Side-chain swaps in an antibody against a ChsH2 zinc ribbon protein

A loop cysteine, part of a motif typical of zinc ribbons, marks one edge of a site otherwise rich in arginines and acidic residues. The target was the ChsH2 rubredoxin-like zinc ribbon domain-containing protein of an Actinomycetes bacterium, and the binder was an antibody Fv. All structures and binding outcomes described here were computed, not measured.

Target sequence: MSGLSVWRCESCGRRIFPRRELCPYCGGRTFAAERADRGIATQVTSHRGVGLACVRVGDDVTLLTRADPAVAMGSEVTLRVDGGAPVAEIP

Starting design: VH: EVQLQQSGAELVRAGSSVKMSCKASGYTFDDSNINWVKQRPGQGLEWIGYIIPSDGFTKYNEKFKGKTTLTVDKSSSTAYMQLRSLTSEDSAVYFCARTEFGLPVDIISYWGQGTTLTVSS VL: DIQMTQTTSSLSASLGDRVTISCRASQDIDNELNWYQQKPDGTVSLLIYYANKLQSGVPSRFSGSGSGTDYSLTISNLEQEDIATYFCQQSYSYPRTFGGGTKLEIK

This is the structural model for those sequences.
Amino acid sequence: MSGLSVWRCESCGRRIFPRRELCPYCGGRTFAAERADRGIATQVTSHRGVGLACVRVGDDVTLLTRADPAVAMGSEVTLRVDGGAPVAEIP
Amino acid sequence: EVQLQQSGAELVRAGSSVKMSCKASGYTFDDSNINWVKQRPGQGLEWIGYIIPSDGFTKYNEKFKGKTTLTVDKSSSTAYMQLRSLTSEDSAVYFCARTEFGLPVDIISYWGQGTTLTVSS
Amino acid sequence: DIQMTQTTSSLSASLGDRVTISCRASQDIDNELNWYQQKPDGTVSLLIYYANKLQSGVPSRFSGSGSGTDYSLTISNLEQEDIATYFCQQSYSYPRTFGGGTKLEIK
Repeated sequence: MSGLSVWRCESCGRRIFPRRELCPYCGGRTFAAERADRGIATQVTSHRGVGLACVRVGDDVTLLTRADPAVAMGSEVTLRVDGGAPVAEIP
Repeated sequence: EVQLQQSGAELVRAGSSVKMSCKASGYTFDDSNINWVKQRPGQGLEWIGYIIPSDGFTKYNEKFKGKTTLTVDKSSSTAYMQLRSLTSEDSAVYFCARTEFGLPVDIISYWGQGTTLTVSS
Repeated sequence: DIQMTQTTSSLSASLGDRVTISCRASQDIDNELNWYQQKPDGTVSLLIYYANKLQSGVPSRFSGSGSGTDYSLTISNLEQEDIATYFCQQSYSYPRTFGGGTKLEIK
């Protein structure tokens, strides 16, 4: 069972996804993993049964995810990783 | 059950310093921020800042920089706030409060009971 | 800093009433608006997060609405235990800021 993490820059506190070598906000090089269990779907689309959503996590991060067809704009969702990609589901 | 137990009321002289504590239990201390909030009588709430226990990272409201220092002791799951150069304007109730990471927004969710600080001339 | 305004500082209502408390932000805060209850004994607890989502354990007679700059907390079927001061708070940017509070009293 794969969980999703976001990465908090240890220099400026801003969060990113995915992990990068340098923080895009301050140039810091070290990060702490923070779990990203849930988010808010802010945009949703579906194409032939394959859902996609923009999911907000905390202040700084918006993820592009695959999404259950039941996920709607404004839904609180759970997040996991499937095959290296984020997936959003109704809790 | 999540609990934030704050230290007792303080009566201190103007010009001195005070350090108050916030002991956390019922959750993994490293998985959250500890926020501090000031409430003066008849006034609203002011966010002071937060500290991240896992590495000691702090963020302060600019209004409180120079007045406050936030620290943690991970071994005792306790956060501390020190106020320096006390004046009557520092008389207030001070709350610690948890922001749990992993939620859809950074939510200040669980609050301690507050510590009343009275600064005498 | 984002200013949060609750123009009504106190409010009286009867048991069973429906009460609406307003909160305005000085800029669009994209639904990052929370509501807190402070009981007379000083105890503070979260009621609503992200404008309209009910915190676990909060009675369903509490609800939140609004968007952009204008937000509301509604208490339906007012009960004695709802005597408290209600604060809105934005989590859109730092510093986090609170409204001045609305004190609710039961007639």

Binder residues carry the prefix H: (heavy chain) or L: (light chain) and are numbered sequentially along each chain; target residues have no prefix. Each variant was built on the best design so far and compared with it, and its swaps were carried forward only where stated.

(1) When the binder took on L:D30S, its predicted engagement with the target was impaired. The CDR-L1 aspartate had formed a salt bridge with R56, which neutral serine cannot do. The variant could not be placed reliably on the target, but the loss of that charge pair was the likely cause.

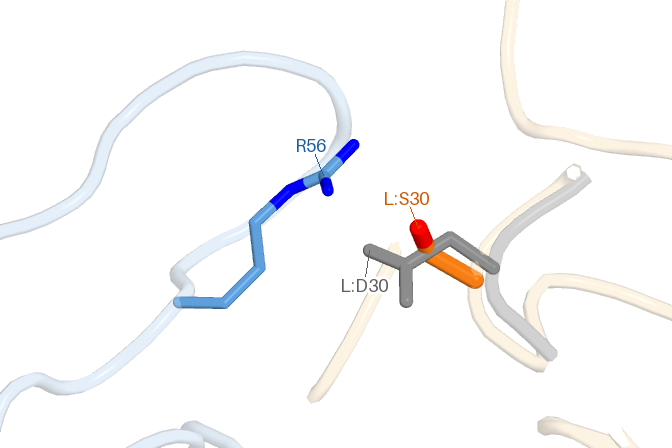
L:D30S beside R56, with the old side chain in gray, the new one in orange and target residues in blue. The close-ups each come from a single predicted structure, whose polar contacts are dashed; some don't hold up in repeat predictions, and the text doesn't count them.

(2) Once L:Y50R/L:R96G was made, the binder was predicted to grip more loosely than the best design so far. L:Y50 in CDR-L2 had rested against I40, and L:R96 in CDR-L3 had paired with D59. The swaps put a charge at a hydrophobic contact and removed one opposite an acid. With no dependable pose, either could have been responsible.

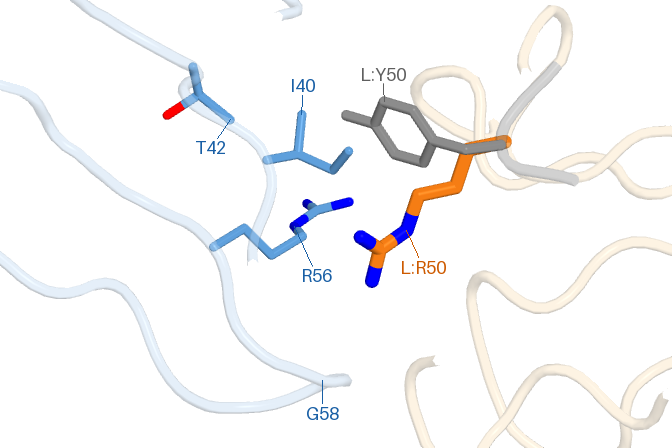
L:Y50R, laid onto the earlier design's pose, with I40, T42, R56 and G58.

(3) Against the best design so far, the H:P104L/L:Y50W variant lost on predicted affinity. H:P104 in CDR-H3 had nestled against G39, I40 and E76, with a backbone hydrogen bond to G58. Leucine would relax the loop's rigidity, while tryptophan would add bulk at the neighbouring contact with I40. Either might have spoiled the fit, although the new arrangement was uncertain.

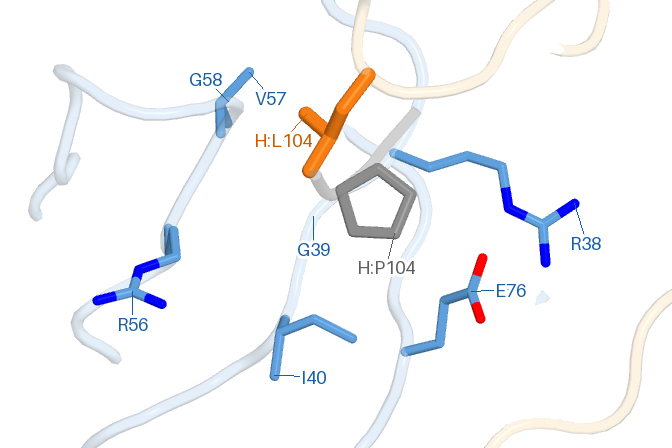
H:P104L, laid onto the earlier design's pose, with G39, I40, G58 and E76.

(4) With H:D31P/H:L103S, engagement was predicted to be enhanced. Proline in CDR-H1 gave up the salt bridge from H:D31 to R35 and made no lasting contact of its own. Serine in CDR-H3 only grazed R38 and G58, as leucine had. The contacts did not explain the gain. Both swaps were carried forward.

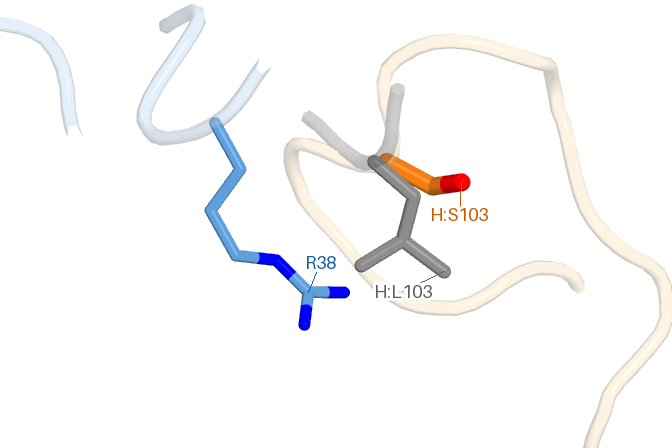
H:L103S beside R38.

(5) After H:V105Y/L:Y50E, the modelled grip was looser than that of the best design so far. H:V105 in CDR-H3 had made no stable contact, and no trustworthy pose showed where the larger tyrosine went. Glutamate was plausibly a poor partner for hydrophobic I40. Arginine, tryptophan and glutamate at L:50 had now each accompanied a loss, though never alone.

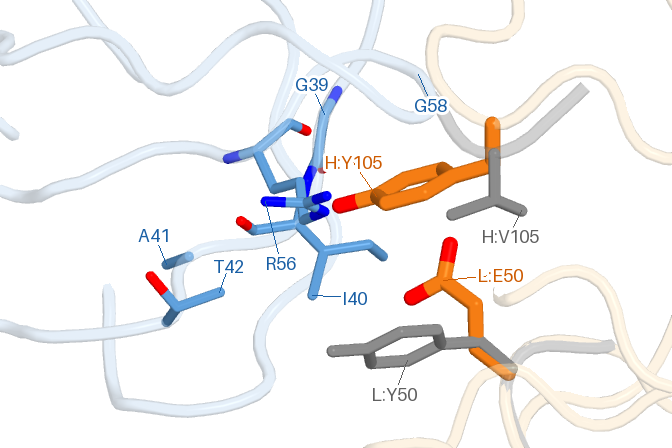
H:V105Y/L:Y50E, laid onto the earlier design's pose, with G39, I40, T42 and R56.

(6) The H:S54E/L:Y49W variant lost heavily on predicted affinity. Framework residue L:Y49 had both lain against E76 and hydrogen-bonded to it, a role that tryptophan, lacking the hydroxyl, might not reproduce. H:S54 in CDR-H2 had only brushed R8, and glutamate there added charge beside the already acidic H:D55. The binding mode was unresolved, as was each swap's share of the loss.

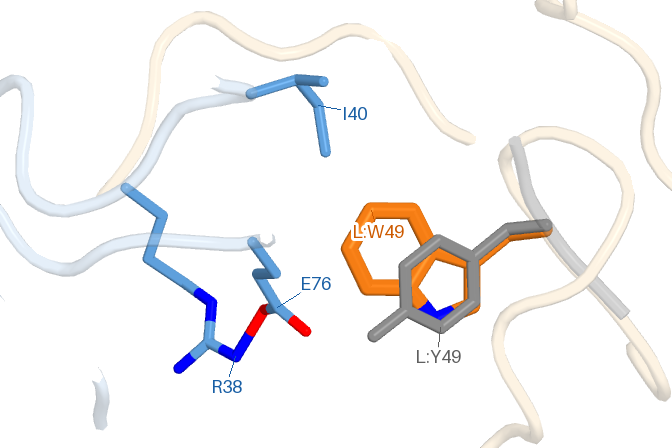
L:Y49W with R38, I40 and E76.

(7) When the binder took on H:F57Y/L:Y92L, its predicted engagement was severely impaired. H:F57 in CDR-H2 had covered C12 and G13 in the cysteine loop, whereas L:Y92 in CDR-L3 had scarcely reached D59. An added hydroxyl may have fitted poorly against that loop, but no reliable pose emerged and the leucine could not be excluded as the cause.

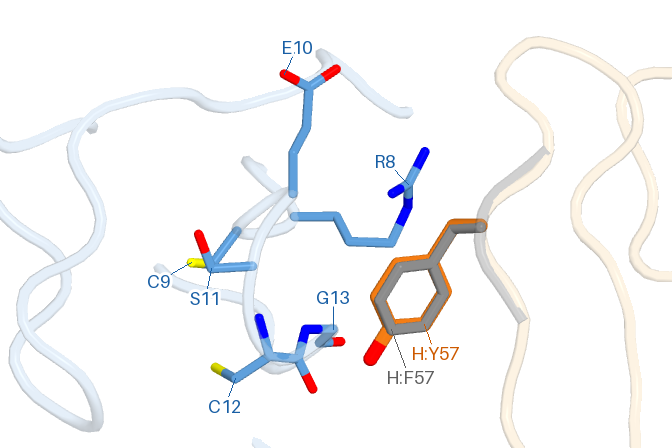
H:F57Y, laid onto the earlier design's pose, with R8, E10, C12 and G13.

(8) Once H:S54F/H:F57L was made, the binder was expected to grip far more loosely. The swaps placed a bulky ring near R8 and removed the flat ring from C12 and G13, leaving the complex poorly defined. Together with variants 6 and 7, this suggested that CDR-H2 suited a small residue at H:54 and phenylalanine at H:57, although neither position was tested alone.

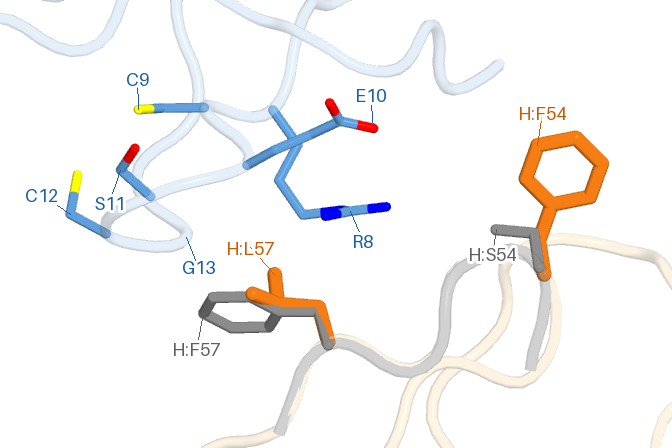
H:S54F/H:F57L, laid onto the earlier design's pose, with R8, E10, C12 and G13.

(9) Against the best design so far, H:D106T/L:R96S lost by a wide margin on predicted affinity. H:D106 in CDR-H3 had bridged to R15 while lying near the like-charged D59, which was itself paired with L:R96. Neutral replacements would relieve that repulsion but forfeit both salt bridges, probably the greater cost. The model found no convincing placement for this variant.

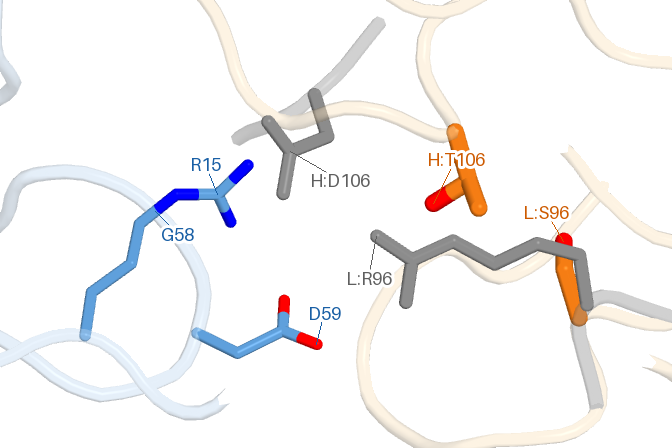
H:D106T/L:R96S, laid onto the earlier design's pose, with R15, G58 and D59.

(10) With L:E32D/L:Y92R, predicted engagement was enhanced. In CDR-L1, the shorter aspartate kept the salt bridge to R56 and shed glutamate's unfavourable approach to D59, a plausible source of the gain. L:R92 exchanged a marginal contact with D59 for a position near the like-charged R56, which offered no obvious benefit. The swaps were not separated, and both were retained.

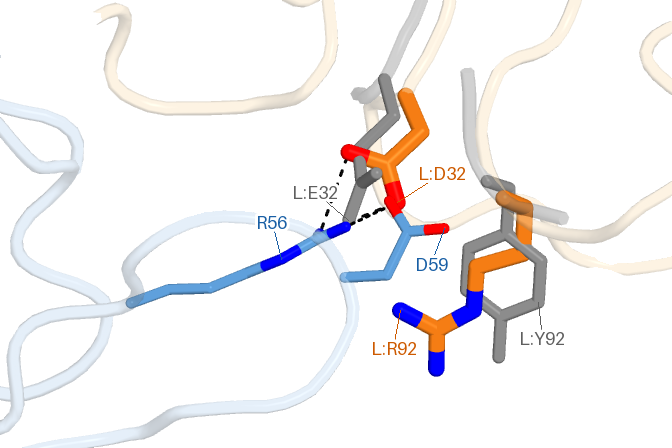
L:E32D/L:Y92R with R56 and D59.

(11) After H:N33D, the modelled grip was much looser. The CDR-H1 asparagine had held no persistent contact with the target, and the aspartate variant had no credible pose. A swap that barely altered shape but added a negative charge was thus costly, for reasons the contacts did not reveal.

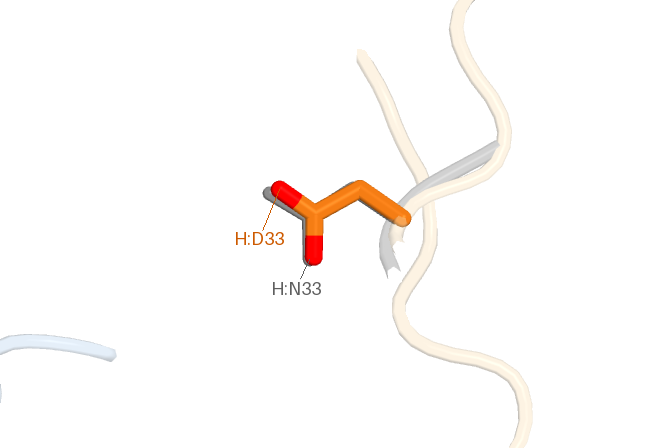
H:N33D, laid onto the earlier design's pose, with no target residue close enough to be drawn.

(12) The H:P31D/L:S91V variant won on predicted affinity. Restoring aspartate at H:31 recovered the salt bridge to R35, while valine in CDR-L3 touched D59 as lightly as serine had. Elsewhere, H:F101 gained packing against E34 and H:D106 lost its bridge to R15. The recovered charge pair was the most evident explanation, though it was not isolated. Both swaps were carried forward.

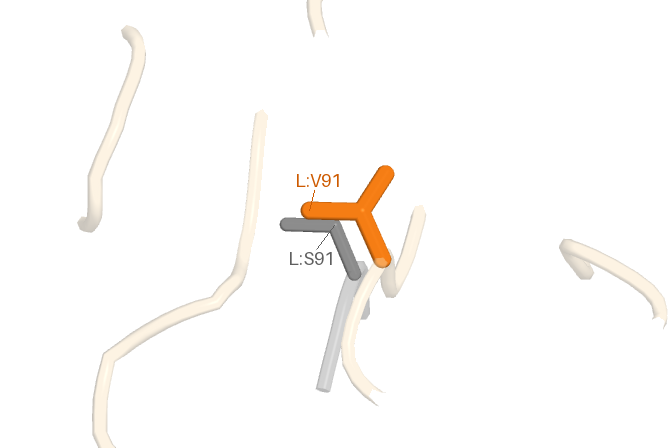
L:S91V, with no target residue close enough to be drawn.

(13) When the binder took on H:N33D/H:I52A, its predicted engagement was impaired. Where asparagine had now been skimming R15, aspartate formed a salt bridge with it, but also approached the like-charged E34. In CDR-H2, alanine gave up most of isoleucine's contact with R8, and H:D55 settled against E10. The new salt bridge was evidently not enough to make the pair worthwhile.

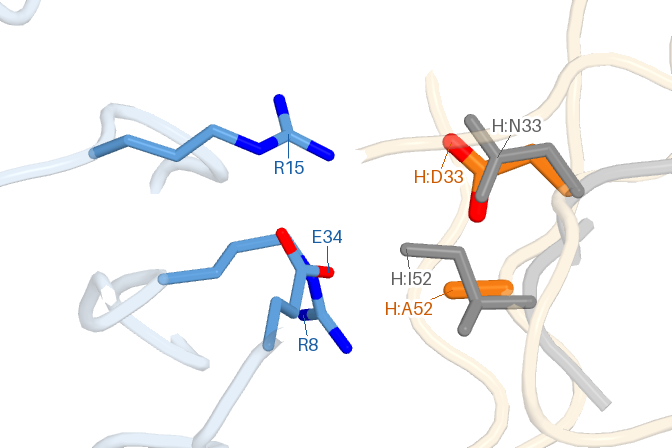
H:N33D/H:I52A with R8, R15 and E34.

(14) Once H:D55S/H:F101G was made, the binder was predicted to grip far more loosely. Serine lost the salt bridge from H:D55 to R8 and only brushed E10. Glycine in CDR-H3 kept the backbone hydrogen bond to R35 but lost the ring that had lain across E34 and R35. These losses presumably outweighed any relief from removing an acid near E10.

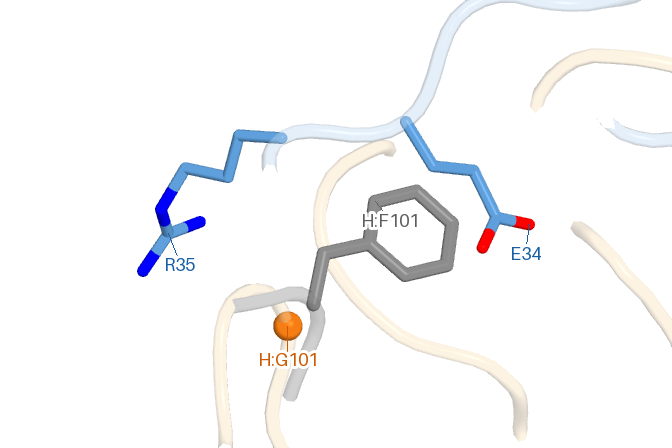
H:F101G with E34 and R35.

(15) Against the best design so far, H:N33D/H:D55S lost heavily on predicted affinity. H:D33 took over the salt bridge to R8, and H:S55 lay against E10. H:F101 gained contacts with V6 and R15, and H:D106 regained R15, but H:F57 left E10, H:P104 left R38 and L:K53 left I40. Relocating the acid appeared to shift the wider interface without replacing what H:D55 had provided.

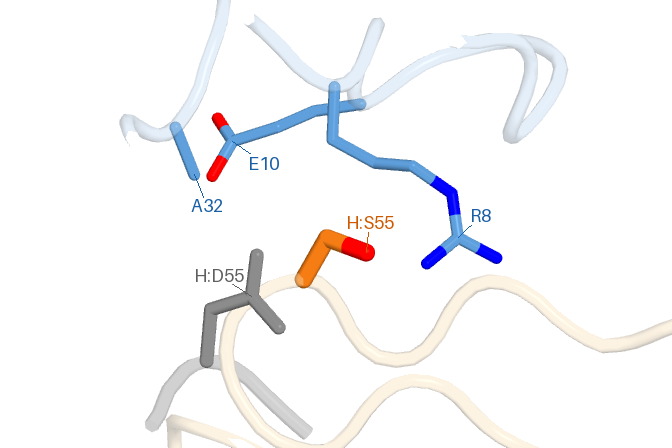
H:D55S with R8, E10 and A32.

(16) With H:N33D alone, this time on the design from variant 12, predicted engagement was severely impaired. Asparagine's faint contact with R15 gave way to an indeterminate pose. Every variant with this aspartate had lost, even those in which it formed a salt bridge. Repulsion from E34 may have contributed, but only variant 13 showed it.

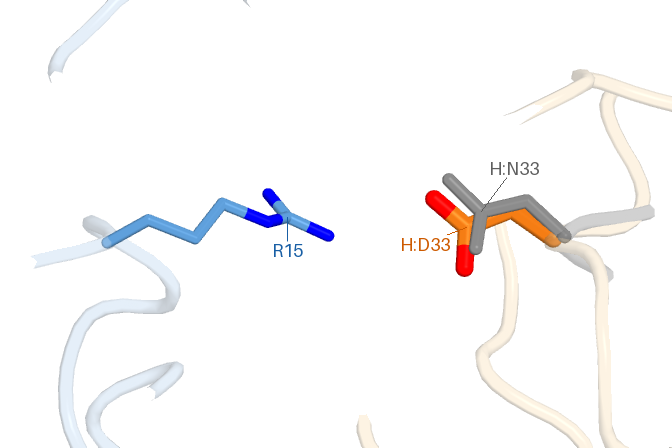
H:N33D, laid onto the earlier design's pose, with R15.

(17) After H:I52A alone, the modelled grip was tighter than that of the best design so far. Alanine hardly reached R8, but H:F57 now rested against that arginine, H:D55 lay against E10, and L:D30 regained its salt bridge to R56. Removing the branched side chain may have let CDR-H2 seat more closely. The swap was kept, and its gain pointed to H:N33D as the liability in variant 13.

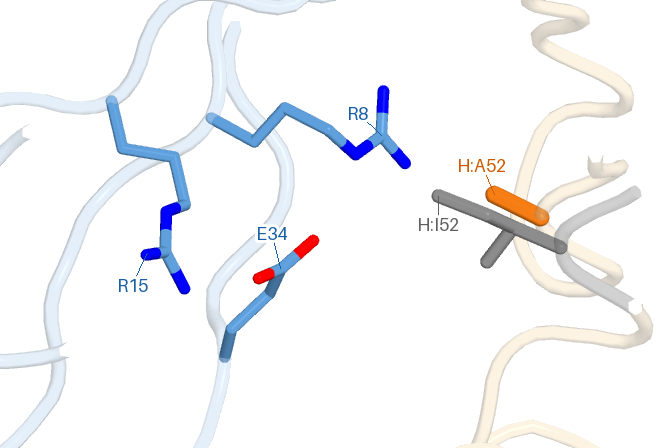
H:I52A with R8, R15 and E34.

(18) The H:V105S/L:D32Q variant lost on predicted affinity. Glutamine still touched R56 but could not form aspartate's salt bridge. Serine made glancing contacts with R15, G58 and D59, where valine had grazed I40 and G58. H:E100 switched its salt bridge from R35 to R38, H:D31 lost R35, and H:F101 left E34. New contacts from H:G102 to D37 and H:P104 to R15 apparently did not compensate.

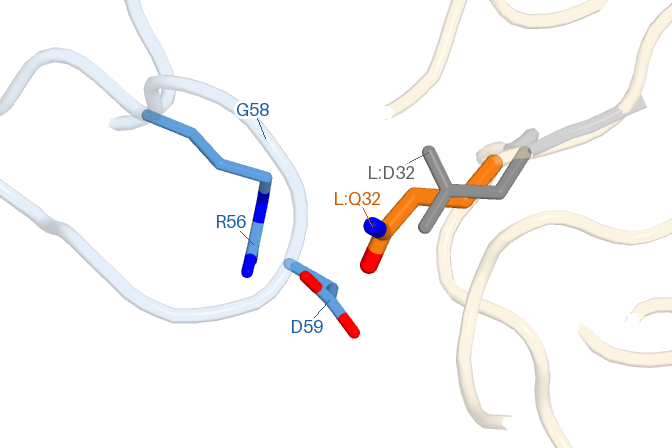
L:D32Q with R56, G58 and D59.

The best design overall was variant 17, which differed from the start by H:I52A/H:L103S/L:E32D/L:S91V/L:Y92R. It was predicted to bind far better than the starting design, and its interface was modelled with confidence.

Final design: VH: EVQLQQSGAELVRAGSSVKMSCKASGYTFDDSNINWVKQRPGQGLEWIGYIAPSDGFTKYNEKFKGKTTLTVDKSSSTAYMQLRSLTSEDSAVYFCARTEFGSPVDIISYWGQGTTLTVSS VL: DIQMTQTTSSLSASLGDRVTISCRASQDIDNDLNWYQQKPDGTVSLLIYYANKLQSGVPSRFSGSGSGTDYSLTISNLEQEDIATYFCQQVRSYPRTFGGGTKLEIK

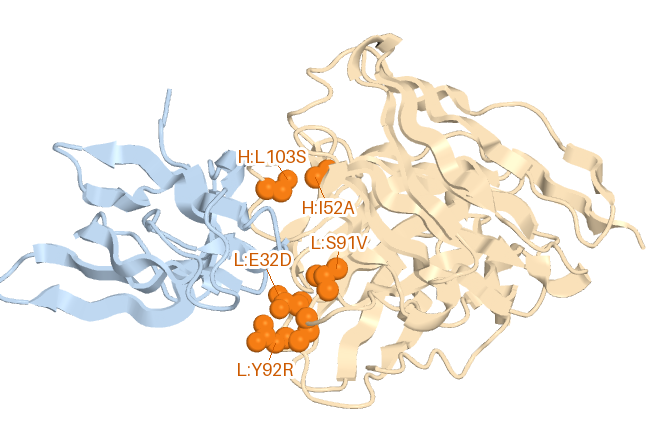
The whole final complex, with the target in pale blue, the binder in pale orange and side chains that differ from the start as orange spheres.

The predictions favored a binder that met the target's charges from particular positions: aspartates at L:30 and L:32 for R56, acids at H:31 and H:100 for R35, aspartate at H:55 for R8, and arginine at L:96 for D59. They favored small side chains at H:52 and H:54, the latter a serine hydrogen-bonded to R8, beside a phenylalanine at H:57 covering R8 and the cysteine loop. In CDR-H3, H:F101 lay across E34 and R35, while H:G102 and H:P104 bonded to the target's backbone. H:P104, L:Y50 and L:K53 surrounded I40, and the tyrosine at L:49 hydrogen-bonded to E76.

The predictions disfavored aspartate at H:33, neutral replacements for the acids facing R56 and R8 or for L:R96, and changes to the contacting aromatic rings or H:P104. Most of these preferences were inferred from paired swaps. Those shown by single swaps were for aspartate over serine at L:30, asparagine over aspartate at H:33, and alanine over isoleucine at H:52.